# Side-chain swaps in a minibinder for a Burkholderia protein

The target was a beta-ketoacyl synthase N-terminal domain-containing protein from Burkholderia.

Target sequence: MTRARSLDYATDHALDCIDARESSTANHAELPADIRGGAKQADPAVWPVLDTVWRLYSEHRARLDPHLEHVGMIHYGSAFPKRAARQVIDDVARSGRVSPLTFIHANAGAALSICCTRFGFRGPTLNLTMAAADAGRFADIAAARWLERGDARYLFVVAAEFDANEGVTAKTTLYARAACVAD

Starting 70-residue binder: MEDEKEAPLLFISIGPNGNPSLTLTPRPDISKEEALEIAKDQVKEWEKENGKKISEDQKELIEEFIKSWS

In silico complex, binder last:
């Protein structure tokens, strides 16, 4: 029952939002060459995600860099590497098989993996391939769990959805462990 | 024509820190009991092939994910 008070706290103050960014395939920033290097063959859906995470990391480097082993990332939403997925479908229709490399790039976790590699995030990661309306509750449960247990001190939570123009919009929020708010 | 959408329920990769990273996809076309069995088998096979363990926390997240979809 002490956790009933924690539940009230979780309802109102479960996650301490530090900052947030939004980007899209139409509007993402020109990324520095060292940030975009290994993503050259990545699906265009990766770029809005990488842009938001890069902007948040750049703004908050001083607090993040000492704790990279405890910076985690959750990526969710219905957007996925559409171009790579189309390539898988076309390859199966043409020959009945697909290369492992093409299949890996069709994975919705590609953006998450690229971000963690580029920025050195070594905390826990999770990718959910479901619509943001359905995924948000589970993403919040996972985020709260990791931050409260100390598995992460900071957490990037990315929601990526297809927009009306068949592009991708990414909304990324940087959360901190609630200890600094716990009174 | 409706092509099958065949994203796997569970995909496990090695993250930059050497720890397993999970990708979870809802599969409402199968029962939750069946999904739990598939995930358990995939974890067991992955652990055998990679000589690494999926943490109890990650196993719990997989189960909670399967229970959470409609």
């Amino acid at each position: 029952m002490t956790r009933a008070r924690s539940l009230d706290y979780a309802t109102d103050h479960a996650l301490d939002c530090i900052d947030a960014r939004e980007s899209s395939t139409a509007n993402h920033a020109e990324l520095p060459a060292d940030i975009r290097g290994g993503a050259k063959q990545a699906d265009p859906a990766v770029w809005p995600v990488l842009d938001t995470v890069w902007r948040l990391y750049s703004e908050h480097r001083a607090r993040l860099d000492p704790h990279l082993e405890h910076v985690g990332m959750i990526h969710y939403g219905s957007a996925f590497p559409k171009r790579a997925a189309r390539q898988v479908i076309d390859d199966v229709a043409r020959s009945g098989r697909v290369s492992p490399l093409t299949f890996i790039h069709a994975n919705a976790g590609a953006a998450l993996s690229i971000c963690c590699t580029r920025f050195g995030f070594r905390g826990p990661t999770l990718n959910l391939t479901m619509a943001a309306a359905d995924a948000g509750r589970f993403a919040d449960i996972a985020a709260a769990r990791w931050l409260e247990r100390g598995d992460a001190r900071y957490l990037f939570v990315v929601a990526a959805e297809f927009d009306a123009n068949e592009g991708v919009t990414a909304k990324t929020t940087l959360y901190a462990r609630a200890a600094c708010v716990a009174d | 024509m409706e092509d099958e959408k065949e994203a796997p329920l569970l995909f496990i990769s090695i993250g930059p820190n050497g720890n397993p990273s999970l990708t979870l996809t809802p599969r409402p076309d199968i029962s939750k009991e069946e999904a739990l069995e598939i995930a358990k088998d995939q974890v067991k096979e992955w652990e055998k092939e990679n000589g690494k363990k999926i943490s109890e926390d990650q196993k719990e997240l997989i189960e909670e994910f399967i229970k959470s979809w409609s």

All structures and binding effects here came from computation, not from measurement.

1. With threonine in place of Ser13 and glutamate in place of Asp57, the binder's predicted binding seemed level with the starting design. Neither residue at position 13 made steady contact. The longer Glu57 kept a hydrogen bond to the target's Trp146 but lost the salt bridges to Arg145 and Arg149, apparently at little cost. The starting design remained the current lead.

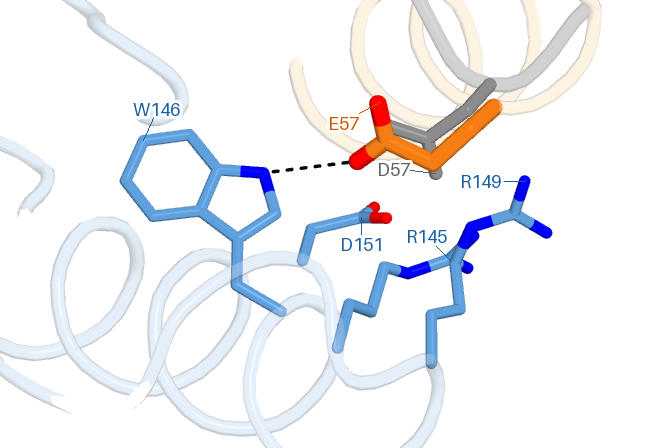
Glutamate in place of Asp57 near the target's Arg145, Trp146 and Arg149, with the old side chain gray, the new one orange and target residues blue. Each close-up shows one of several predicted models, with close polar atoms joined by dashes; the text goes by what most predictions agree on, which may be fewer bonds.

2. Next came glutamine in place of Asn17 and tyrosine in place of Thr23, and predicted binding worsened sharply. Asn17, in a loop, had hydrogen-bonded to the backbone of the target's Arg122, while Thr23, on the binder's second strand, had rested against the target's Asn127. A bulky ring may have crowded that strand, but the mutant could not be placed reliably, and neither swap was tested alone.

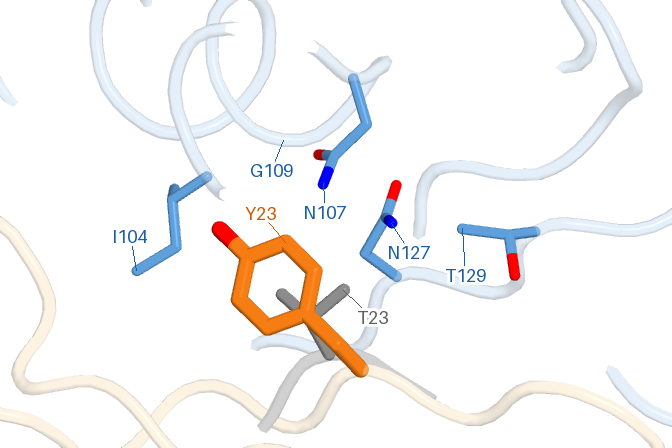
Tyrosine in place of Thr23, with the target's Asn107, Asn127 and Thr129.

3. With arginine in place of Asn19, the binder's modelled hold on the target was essentially unchanged. Neither side chain made lasting contact from this spot on the second strand, which probably explained the indifference. The swap was not kept.

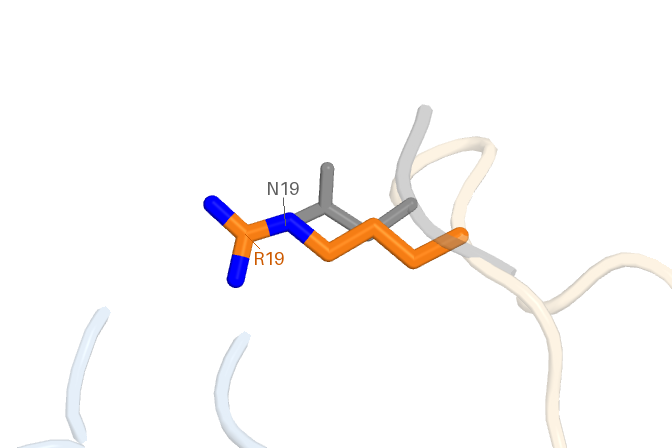
Arginine in place of Asn19, with no target residue near enough to draw.

4. Arginine in place of Asn19, now with asparagine in place of Ser21, yielded a tighter predicted binder. This time Arg19 hydrogen-bonded to the backbone of the target's Arg122. Asn21 preserved serine's bond to the target's Thr125, and the binder's Thr23 gained one to Asn127. Since arginine alone had done little, the pair may have worked together to extend the polar network along the strand. This mutant became the current lead.

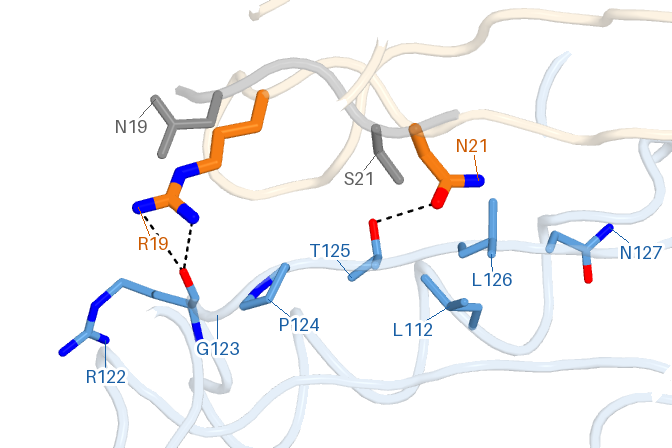
Asparagine in place of Ser21 and arginine in place of Asn19, beside the target's stretch from Arg122 to Asn127.

5. For leucine in place of Pro16, serine in place of Thr23 and glutamine in place of Asp57, computed binding seemed far weaker than for the current lead. Leu16 touched the target's Thr117 but no longer Cys116, while Ser23 kept threonine's contacts. Neutral Gln57, on the binder's second helix, traded the links to Arg145, Trp146 and Arg149 for a hydrogen bond to the target's Asp151. The binder's Leu24 also lost a backbone bond to Thr129. Any of these losses could have contributed.

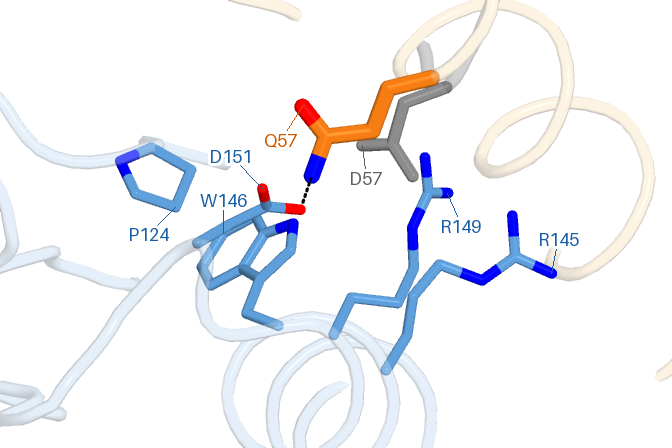
Glutamine in place of Asp57, with the target's Arg145, Trp146, Arg149 and Asp151.

6. The next swap was leucine in place of Gly15, and predicted binding improved. Glycine had offered no steady contact from the binder's first strand, whereas leucine nestled against the target's Ser113 and Thr125. Filling that space with a nonpolar side chain probably outweighed the packing lost between Pro16 and the target's Cys116, and between Asp57 and Arg149. Leu15 joined the current lead.

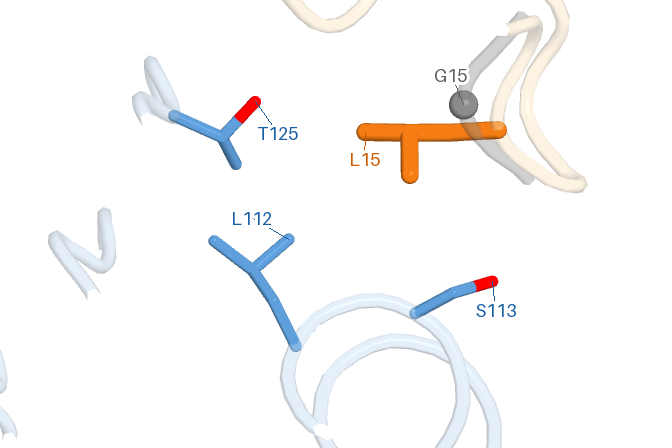
Leucine in place of Gly15, with the target's Leu112, Ser113 and Thr125.

7. With glutamine in place of Pro16, the binder's expected grip stayed about the same. Proline had only grazed the target's Ser113 and Thr117. Glutamine settled against Thr117, and neighboring Leu15 reached the target's Leu112, but the added contact brought no clear benefit. Pro16 stayed.

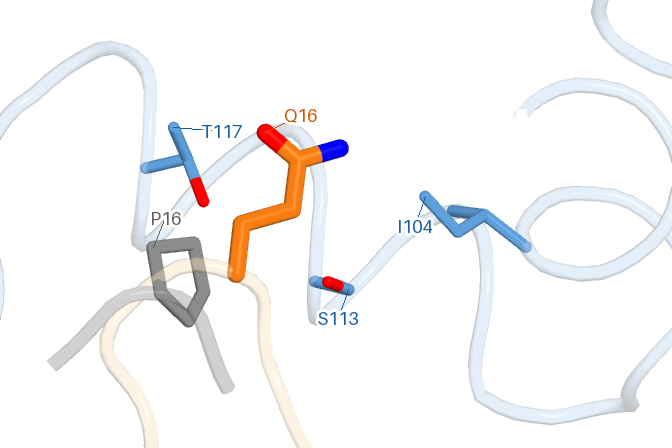
Glutamine in place of Pro16, near the target's Ser113 and Thr117.

8. Tyrosine in place of Asn17, lysine in place of Pro26 and glutamate in place of Asp57 together gave a stronger binder in the prediction. Where asparagine had by now only brushed the target's Arg122, tyrosine lay against both it and Gly120. Lys26 kept proline's contact with the target's Met130. Glu57 held on to Trp146, though both it and the binder's Glu60 lost salt bridges to Arg145 and Arg149. The broad ring was a plausible but unproven source of the gain, and all three swaps were carried forward.

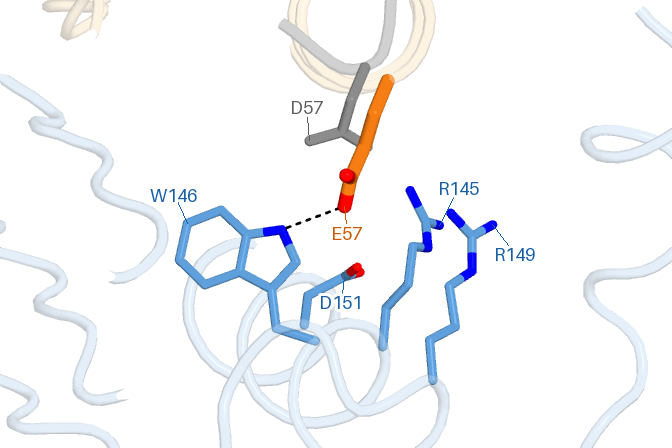
Glutamate in place of Asp57, with the target's Arg145, Trp146 and Arg149.

9. With proline in place of Leu24, isoleucine in place of Lys26 and proline in place of Phe65, modelled binding seemed far below the current lead's. No dependable bound structure emerged. Leu24 had paired its backbone with the target's Asn127 and Thr129, Lys26 had touched Met130, and Phe65 had covered Leu128, Met130 and Phe138. Proline lacks a backbone NH, so it may have disrupted both the strand pairing and the binder's second helix.

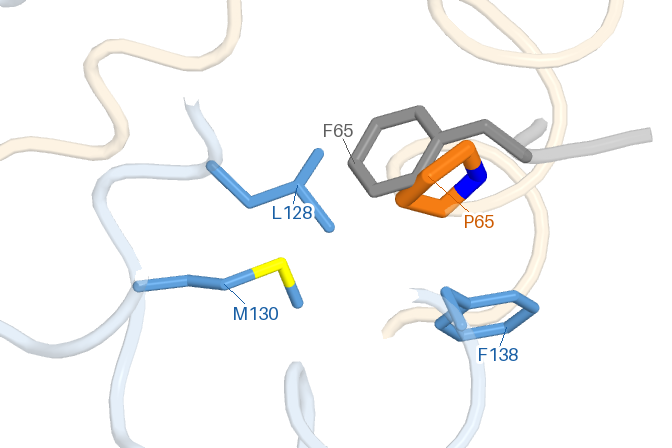
Proline in place of Phe65, with the target's Leu128, Met130 and Phe138.

10. Then came glutamine in place of Leu24 alone, and predicted binding fell steeply. The mutant had no trustworthy placement on the target. Glutamine can make the same backbone bonds as leucine, so the likelier problem was a polar amide where leucine had met the target's greasy Leu126 and Leu128.

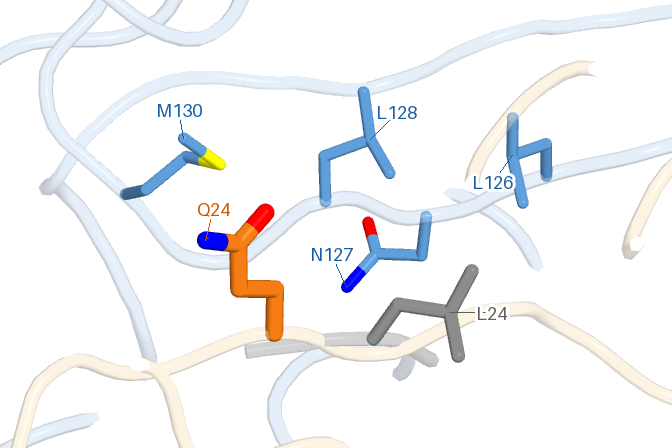
Glutamine in place of Leu24, laid onto the earlier design's pose beside the target's Leu126 and Leu128.

11. With phenylalanine in place of Leu15, alanine in place of Pro16 and phenylalanine in place of Tyr17, the computed hold was weaker. The binder shifted: Phe15 made no steady contact, Ala16 only skimmed the target's Ser113, and Phe17 left Gly120 and Arg122 for Ile104 and Ser113. New contacts elsewhere apparently did not offset these changes or the loosening of the binder's second helix from Arg145 and Trp146.

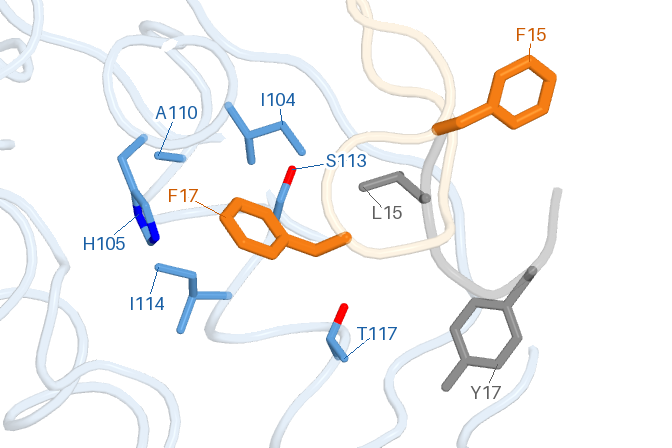
Phenylalanine in place of both Leu15 and Tyr17, with the old binder laid onto the new pose near the target's Ile104, Ser113 and Thr117.

12. Methionine in place of Phe11, glutamine in place of Pro20 and lysine in place of Leu24 yielded a much looser predicted binder. Its position on the target was uncertain. Phe11 had leaned on the target's Asn107, and Pro20 had hardly reached Thr125. A charge in leucine's nonpolar site was the natural suspect, given the result with Gln24, though the other swaps may have contributed.

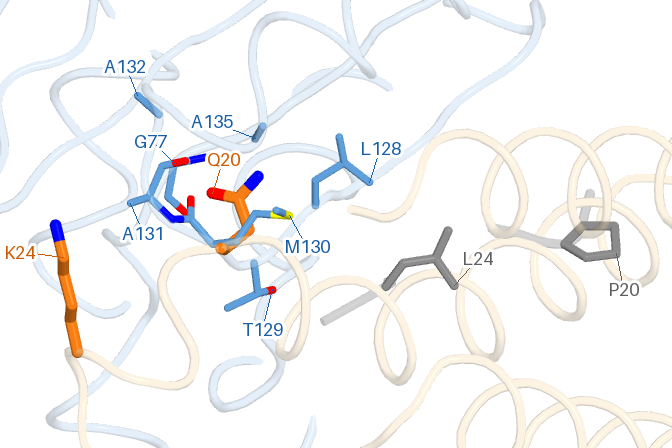
Lysine in place of Leu24 and glutamine in place of Pro20, laid onto the earlier design's pose with the target's Leu128, Thr129 and Met130.

13. With serine in place of Asn21 and aspartate in place of Glu57, both original residues, predicted binding seemed on a par with the current lead. Ser21 still hydrogen-bonded to the target's Thr125. Asp57 kept the Trp146 bond and regained a salt bridge to Arg149, but sat near the like-charged Asp151. Both positions appeared to accept either residue, and the current lead stood.

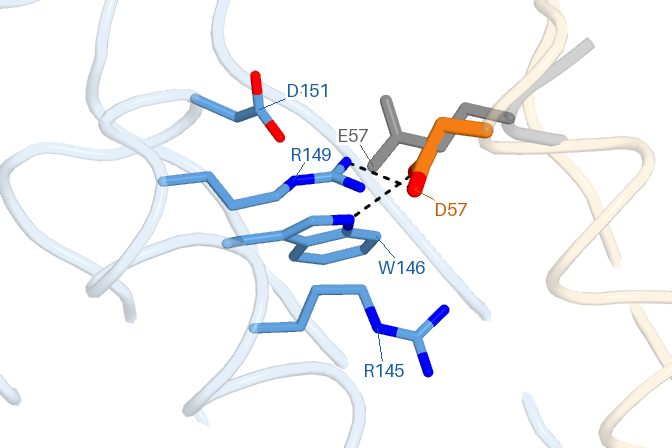
Aspartate in place of Glu57, with the target's Trp146, Arg149 and Asp151.

14. The next mutant carried tyrosine in place of Glu57, and modelled binding worsened greatly. The ring pressed against the target's Arg145, Trp146 and Arg149, but the hydrogen bond to Trp146 disappeared. This arginine-rich patch seemed to prefer an acidic partner to aromatic bulk.

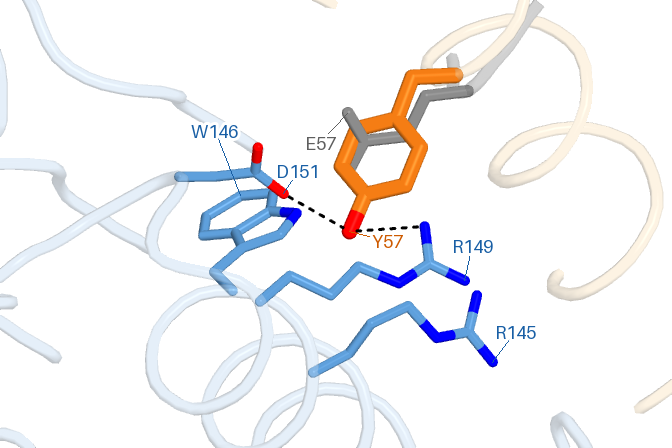
Tyrosine in place of Glu57, with the target's Arg145, Trp146 and Arg149.

15. With lysine in place of Leu15, phenylalanine in place of Tyr17 and phenylalanine in place of Leu61, the predicted hold was much weaker. The binder again moved. Lys15 scarcely met the target's Ser113, and Phe17 took over the area around Ser113 and Thr125 that leucine had occupied. On the binder's second helix, Phe61 kept the target's Phe138 but exchanged Trp146 for Leu126, and Glu57 lost its Trp146 bond. The rearrangement may have been costly, but no single swap could be blamed.

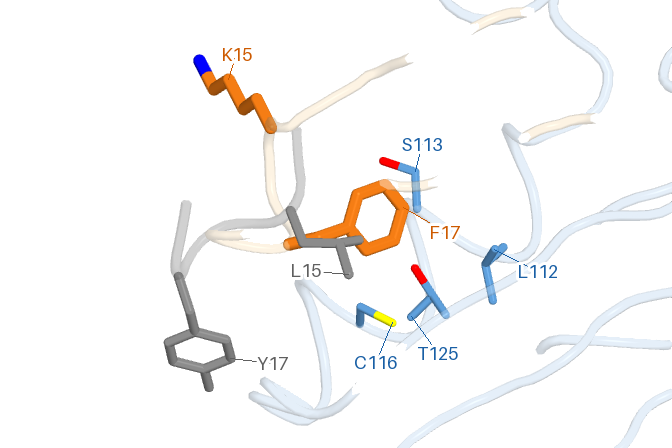
Phenylalanine in place of Tyr17 and lysine in place of Leu15, with the old binder laid onto the new pose near the target's Leu112, Ser113, Cys116 and Thr125.

16. Threonine in place of Ser13 and isoleucine in place of Phe65 produced a tighter binder by prediction. Position 13 still made no steady contact, and the smaller Ile65 kept the target's Phe138 while giving up Leu128 and Met130. Meanwhile, the binder's Asn21 and Leu22 gained hydrogen bonds to Asn127, and Arg19 settled on Pro124. Less bulk may have let the strand sit better, though the swapped residues' own contacts did not explain the gain. Both swaps were kept.

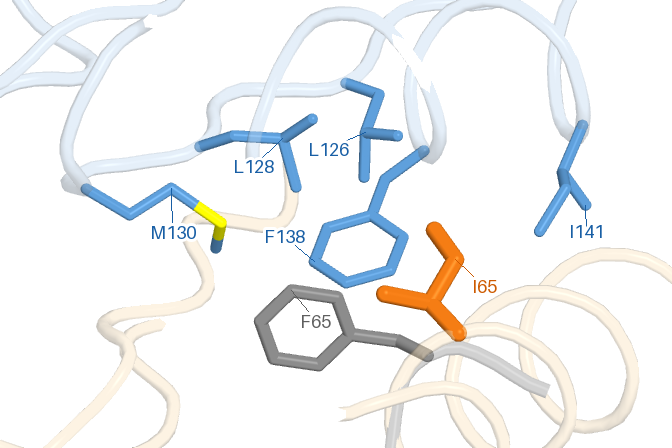
Isoleucine in place of Phe65, with the target's Leu128, Met130 and Phe138.

That last mutant was the best overall, predicted to bind far better than the starting design. It differed by Thr13, Leu15, Tyr17, Arg19, Asn21, Lys26, Glu57 and Ile65.

Final sequence: MEDEKEAPLLFITILPYGRPNLTLTKRPDISKEEALEIAKDQVKEWEKENGKKISEEQKELIEEIIKSWS

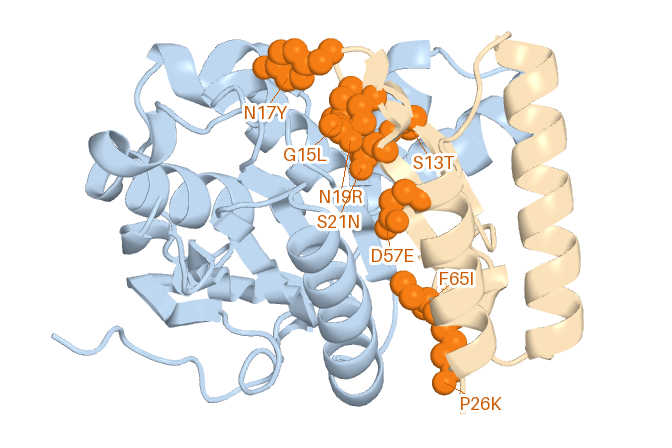
The final complex, with the target pale blue, the binder pale orange and side chains that differ from the start as orange spheres.

The predictions favored a binder whose second strand paired, through Leu22, Leu24 and Lys26, with the backbone of the target's Asn127 and Thr129. Position 24 appeared to need a nonpolar side chain against the target's Leu128, and modest polar residues at 21 and 23 supplied hydrogen bonds to Thr125 and Asn127. Nearby, leucine at binder position 15 filled space by the target's Ser113, while Tyr17 and Arg19, each adopted alongside other swaps, met the loop around Arg122.

On the binder's second helix, the predictions favored nonpolar Leu61 and Ile65 against the target helix bearing Phe138, Ile141 and Trp146. Acidic residues at 57, 60 and 64 faced its Arg145 and Arg149, with either aspartate or glutamate serving at 57. The clearest things to avoid were a polar residue at 24 and tyrosine at 57. Proline at 24 or 65, tyrosine at 23, glutamine at 57, phenylalanine at 17 or 61, and phenylalanine or lysine at 15 were also suspect, though they were only tried in combination with other swaps.